The target was a helix-turn-helix domain-containing protein from Ligilactobacillus ruminis.

Target sequence: MLNLNELKAERIRRGYSVEGLAQKMGHRKDWIYRRESGQATLGAYEFIEICQAMGCTEEETFSLFARLSHNWDKKGEDNLIHQ

Starting nanobody, numbered sequentially along the chain: QVQLQESGGGLVMTGGSLRLSCAVSGRYLLFFTFAWFRQAPGKEREFVSGMQVAGGRTYSADSVKDRFTISRDKTKNTVYLQMNSLKPEDTAVYYCAAVLFGGGRYIPRESDYDYWGQGTQVTVSS

Nothing was measured experimentally; all structures and binding effects were predicted by computation.

Candidate 1 introduced L100Y and G102W in the binder's CDR3. L100 had rested on target A44 and I48, while G102 had no stable contact. The candidate scored below the starting design, which remained the running best. No reliable pose emerged, though two added aromatic rings may have crowded the loop.

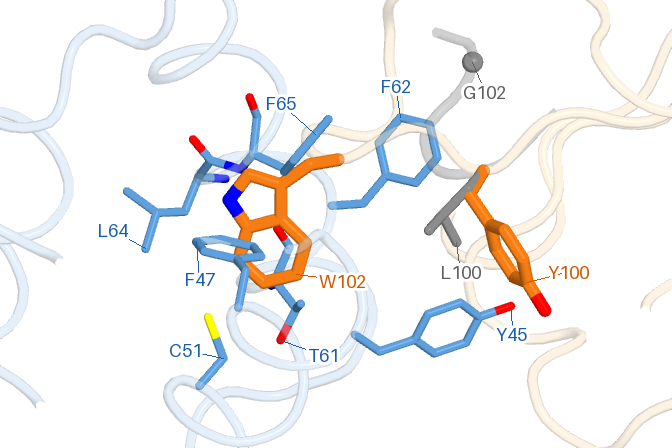
L100Y and G102W near target Y45, F47 and F65, with old side chains gray, new ones orange and target residues blue. Dashes in these pictures mark polar contacts in a single prediction; a bond that most other predictions lack is treated as absent in the text.

Candidate 2 paired Y28F with F101W. In CDR1, Y28 had touched target Y45, I48 and Q52 and hydrogen-bonded to E49; in CDR3, F101 had covered target F47, I48, T61, F62 and F65. Computed binding went down. The binder could not be placed confidently, and either the missing hydroxyl or the larger indole ring could have been responsible.

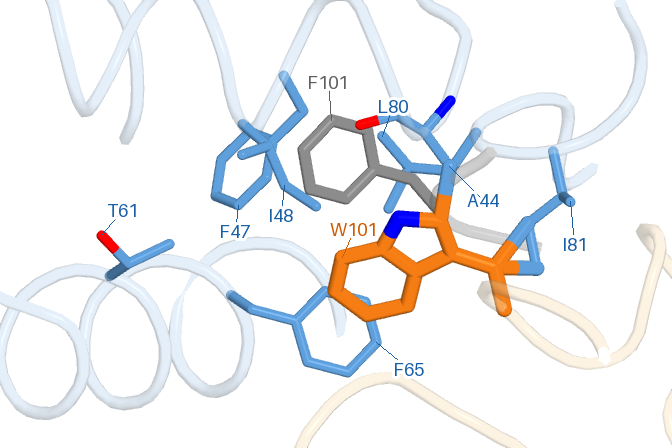
F101W among target F47, I48, T61 and F65.

Candidate 3 carried L30N in CDR1 and Y115W in CDR3. L30 had lain against target E58, and Y115 had no regular partner. It came out ahead in the prediction and became the running best. In a shifted pose, N30 hydrogen-bonded to target E58 and W115 met target Y45. An amide suits a carboxylate better than leucine does, and tryptophan offers a broad packing surface, so either mutation may have helped.

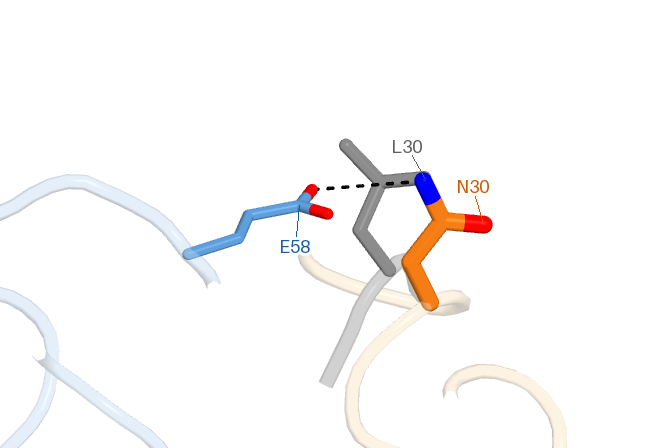
L30N beside target E58.

Candidate 4 combined F32V in CDR1 with Q52I in CDR2. Binder F32 had grazed target Y45, and binder Q52 had grazed target F62 and W72. By the model, it was less likely to bind than the running best. The pose moved and neither replacement held a contact, suggesting that these peripheral residues had helped position the loops.

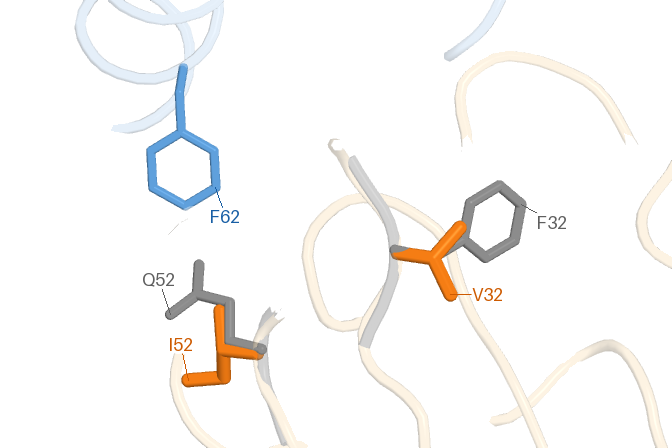
Binder mutations Q52I and F32V with target F62.

Candidate 5 made A54L in CDR2 and R105L in CDR3. A54 had touched target F62, while R105 sat near the similarly charged target K75. Computed binding was essentially unchanged, and the running best stood. With a shift in pose, L54 reached target E58 as well as F62, L105 brushed target N79 and L80, and binder Y106 left target G76. Gains and losses may have cancelled.

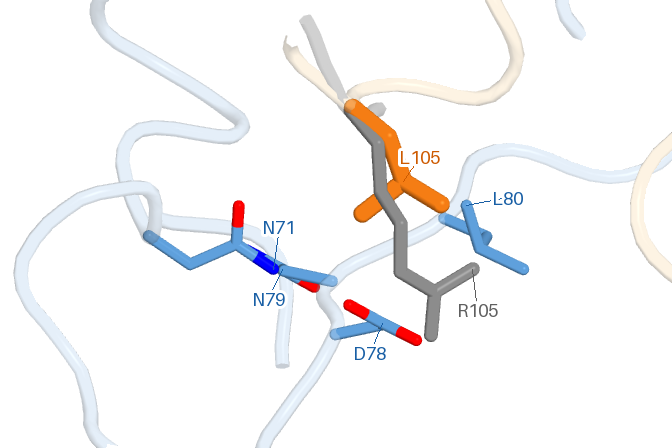
R105L near target D78, N79 and L80.

Candidate 6 contained F31S in CDR1 and G104S in CDR3. F31 had spanned target I48, E58, T61 and F62, whereas G104 only skimmed target F65 and W72. It scored far below the running best. There was no dependable pose. Removing a ring from a largely hydrophobic patch was a plausible cause, although losing glycine's flexibility could also have mattered.

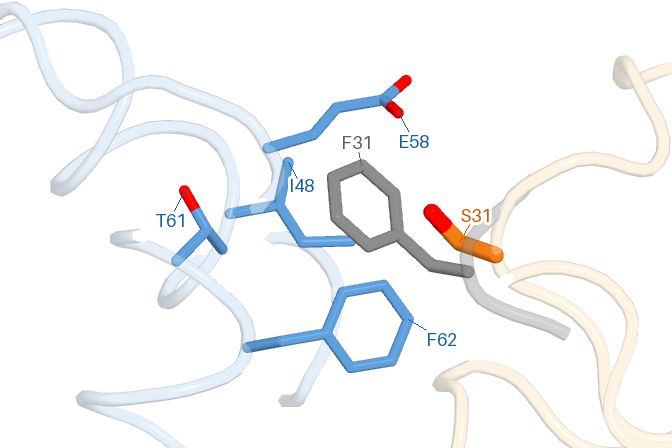
F31S with target I48, E58, T61 and F62.

In candidate 7, the mutations were L100I and G102D. L100 had contacted target A44, Y45 and I48, and G102 had lightly touched target W72. The pair came out behind in the prediction. I100 no longer reached I48, D102 only grazed A44, and the displaced binder lost its salt bridge from R27 to target E49. Isoleucine's branching near the backbone, or the added charge, may have unsettled the fit.

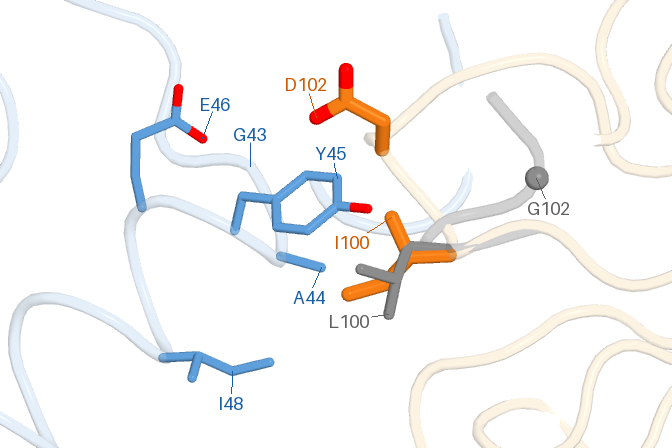
L100I and G102D near target A44, Y45 and I48.

Candidate 8 brought R27S in CDR1 together with R105E. R27 had formed the salt bridge to target E49, and R105 lay close to target K75. Computed binding went down sharply. No trustworthy pose was found; any attraction between E105 and K75 seemingly failed to offset the lost bridge or other disruption.

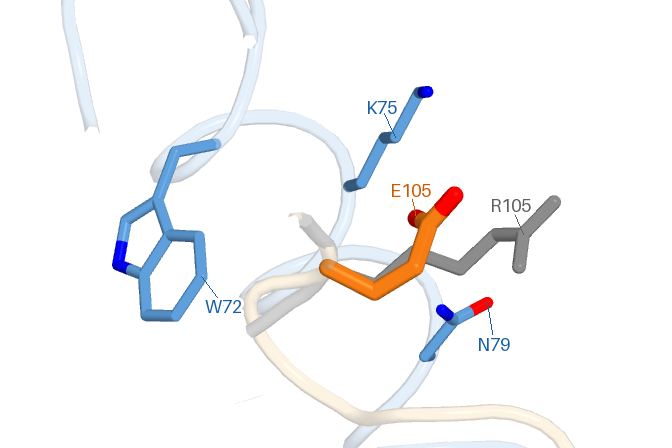
R105E near target W72, K75 and N79.

Candidate 9 replaced two CDR3 arginines through R105I and R109T. R105 had neighbored target K75, and R109 had hydrogen-bonded to target N79. It scored below the running best. The pose shifted, with I105 against target I81 and T109 lacking a partner. Since a similar hydrophobic residue at 105 had been tolerated in candidate 5, the lost hydrogen bond was a reasonable suspect.

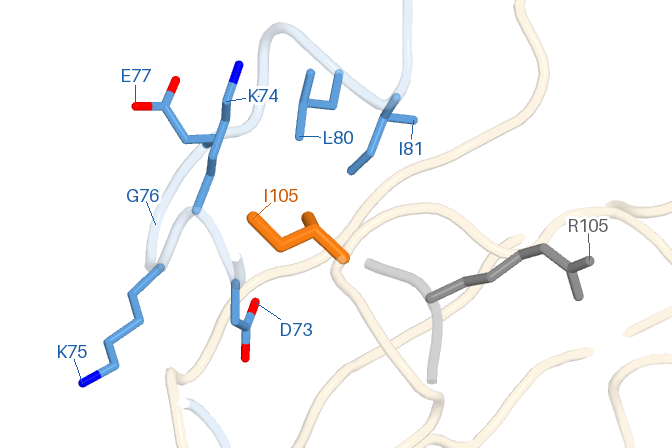
R105I with target K75, L80 and I81.

Candidate 10 introduced G55R in CDR2 and P108Y in CDR3. G55 had no lasting contact, while the backbone of P108 hydrogen-bonded to target Q83. Computed binding went up, and both mutations entered the running best. Neither new residue engaged the target steadily, so their contacts did not explain the gain. As the pose adjusted, binder V2 replaced Q1 on target Y45, and binder Y106 exchanged target L80 for K74.

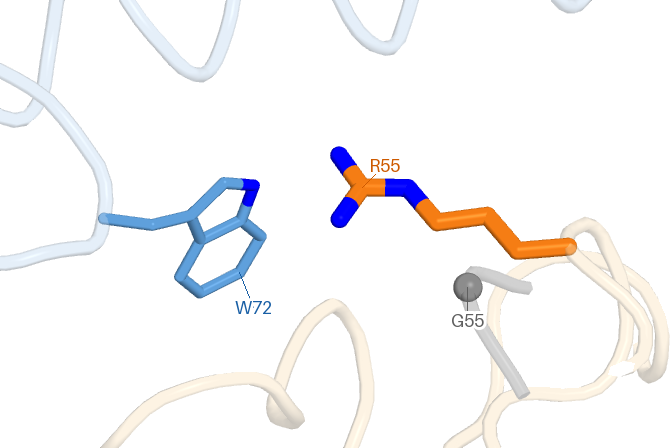
G55R shown with target W72.

Candidate 11 altered two tyrosines, with Y28P and Y106I. Y28 had lain along target Y45, I48, E49 and Q52, hydrogen-bonding to the last. Y106, in CDR3, had lined target W72 through K75 and hydrogen-bonded to the K74 backbone. By the model, this candidate was far less likely to bind. Its placement was uncertain, but both rings and their hydroxyls were gone, and proline may also have distorted CDR1.

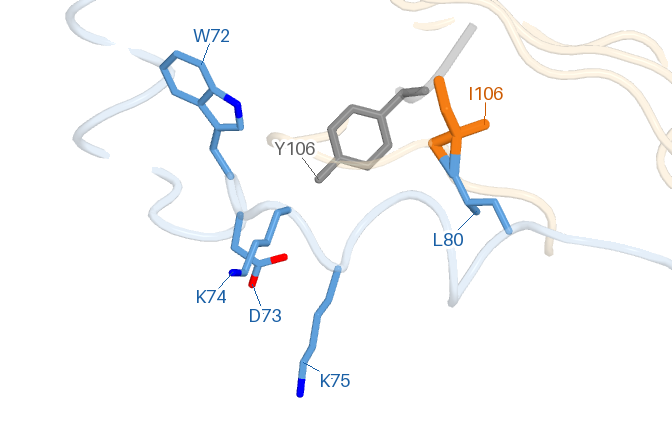
Y106I beside target W72, D73, K74 and K75.

Candidate 12 consisted of G102R and Y106R. G102 had no consistent contact, while Y106 held the target stretch from W72 to K75. In the prediction it came out behind the running best. The binder adopted a different pose, with R102 on target Q83 and R106 disengaged. Added positive charge probably suited the lysine-bearing stretch poorly.

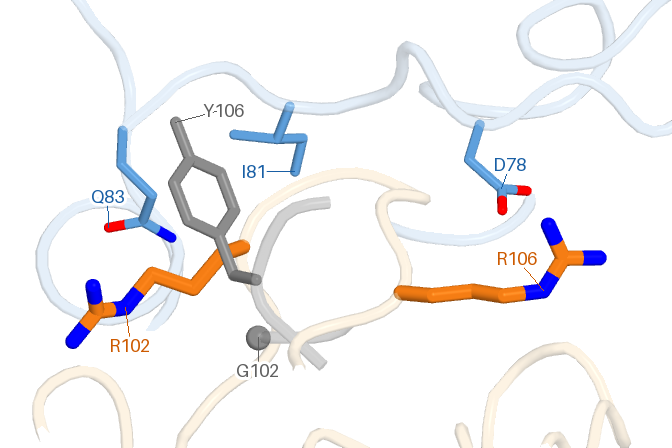
Y106R and G102R with target D78, I81 and Q83.

Candidate 13 joined A54S to L100H. A54 had rested on target F62, and L100 on target A44, Y45 and I48. It scored far below the running best. S54 retained its contact, but H100 lost I48, and binder Y28 moved its hydrogen bond from target Q52 to E49. As in candidate 7, the result suggested that leucine's nonpolar reach to I48 mattered, though neither candidate isolated it.

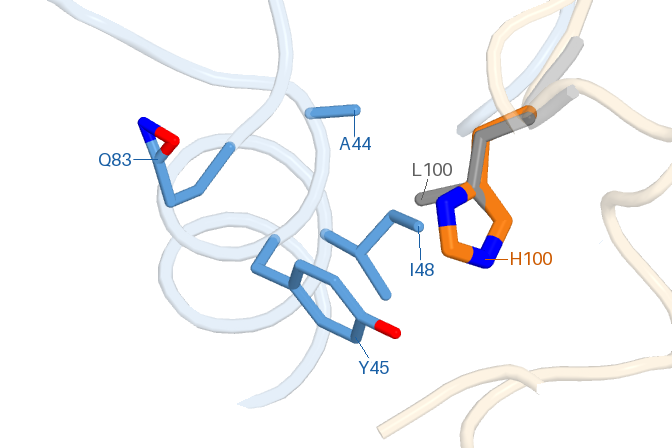
L100H against target A44, Y45 and I48.

Candidate 14 had F32G and R109H. F32 had made only glancing contact with target Y45, as had R109 with target K75 and G76. Computed binding went down steeply. No clear pose resulted, and such light contacts did not account for the drop. Glycine may have loosened CDR1 by removing internal support.

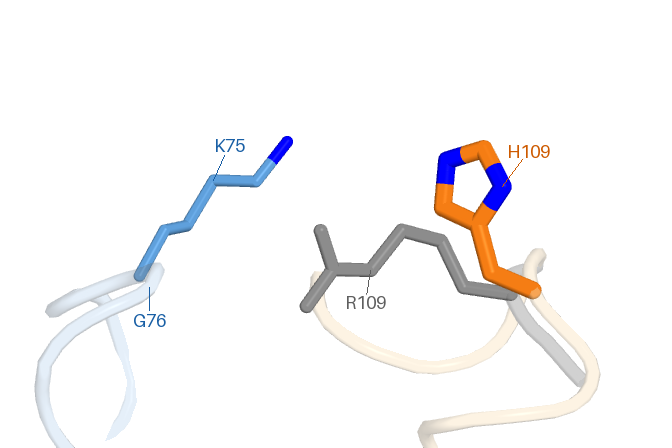
R109H near target K75 and G76.

Candidate 15 coupled R27W with F32G. R27 had bridged to target E49 and made a backbone hydrogen bond with target Y45, which F32 brushed. The candidate came out far behind in the prediction. The model could not settle on a pose. Tryptophan could not replace the charge pairing, but F32G, shared with candidate 14, might have explained much of the loss.

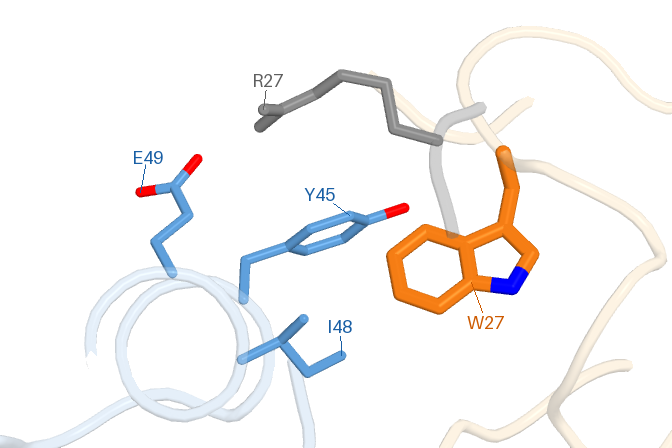
R27W with target Y45, I48 and E49.

Candidate 16 made F31Y and A54P. F31 had covered target I48, E58, T61 and F62, and A54 also touched F62. It was more likely to bind, by the model, and became the running best. Both new residues kept those partners in a shifted pose. Binder V53 gained target F62 and binder R105 gained target L80, while V2 and Y106 lost their packing against target Y45 and K74, respectively. Tyrosine preserved the ring and proline may have stiffened CDR2, but their contributions could not be separated.

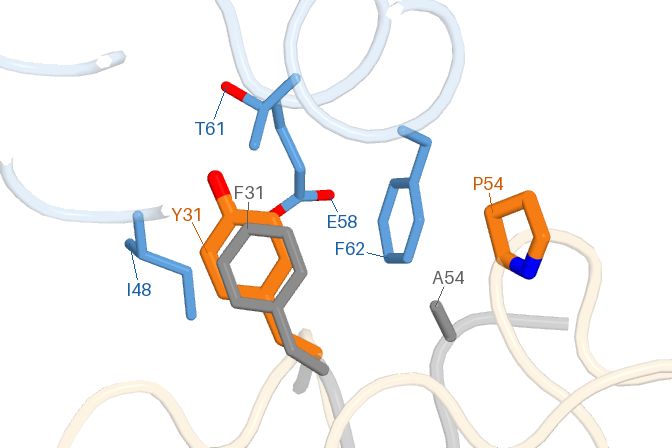
F31Y and A54P around target I48, E58, T61 and F62.

Candidate 17 changed the same positions with Y31W and P54I. Y31 had contacted target I48, E58, T61 and F62, sharing F62 with P54. It scored far below the running best. Those contacts survived, I54 added target E58, and binder R55 gained a salt bridge to target E59. However, binder Y28 left target Q52 and binder V53 left target F62. The larger side chains may have forced a poorer fit despite the new contacts.

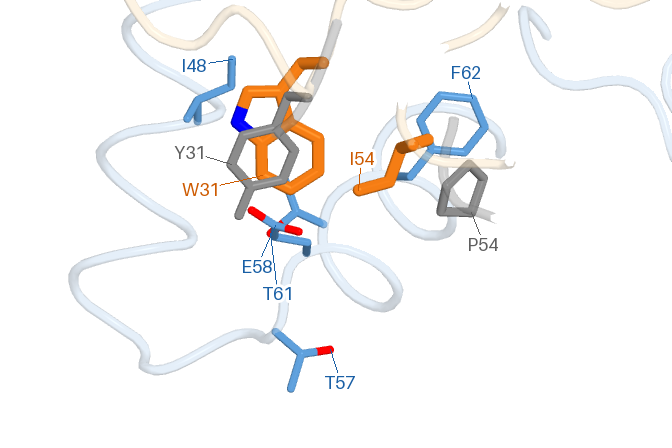
Y31W and P54I with target I48, E58, T61 and F62.

The overall best was candidate 16, carrying L30N, F31Y, A54P, G55R, P108Y and Y115W. It came out far ahead of the starting design in the prediction, with a moderately confident interface.

Final sequence: QVQLQESGGGLVMTGGSLRLSCAVSGRYLNYFTFAWFRQAPGKEREFVSGMQVPRGRTYSADSVKDRFTISRDKTKNTVYLQMNSLKPEDTAVYYCAAVLFGGGRYIYRESDYDWWGQGTQVTVSS

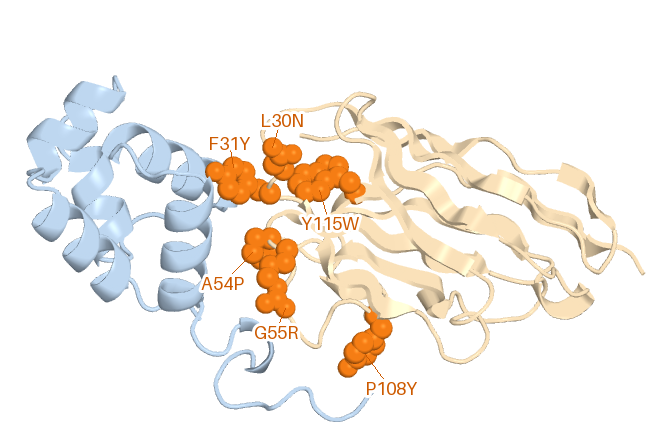
The final complex, with the target pale blue, the binder pale orange and side chains that differ from the start as orange spheres.

The predictions favored a binder that covered the target's helical surface around A44, Y45, I48, F62 and F65 with closely fitted aromatic and nonpolar side chains: tyrosine at 28 and 31, leucine at 100, phenylalanine at 101 and tryptophan at 115, with compact V53 and P54 against target F62. Polar partners bordered this patch, with binder R27 pairing with target E49, N30 with target E58, and the Y28 hydroxyl with target Q52. Toward the target's tail, binder R105 and Y108 rested on L80 and Q83.

Because mutations came in pairs, individual preferences remained inferences. The predictions favored retaining binder F32, G102 and Y106, even though none was a main contact in the final pose. They disfavored candidates that removed the charge at 27, stripped the rings from 28, 31 or 32, replaced leucine at 100, or enlarged 31 or 101 to tryptophan.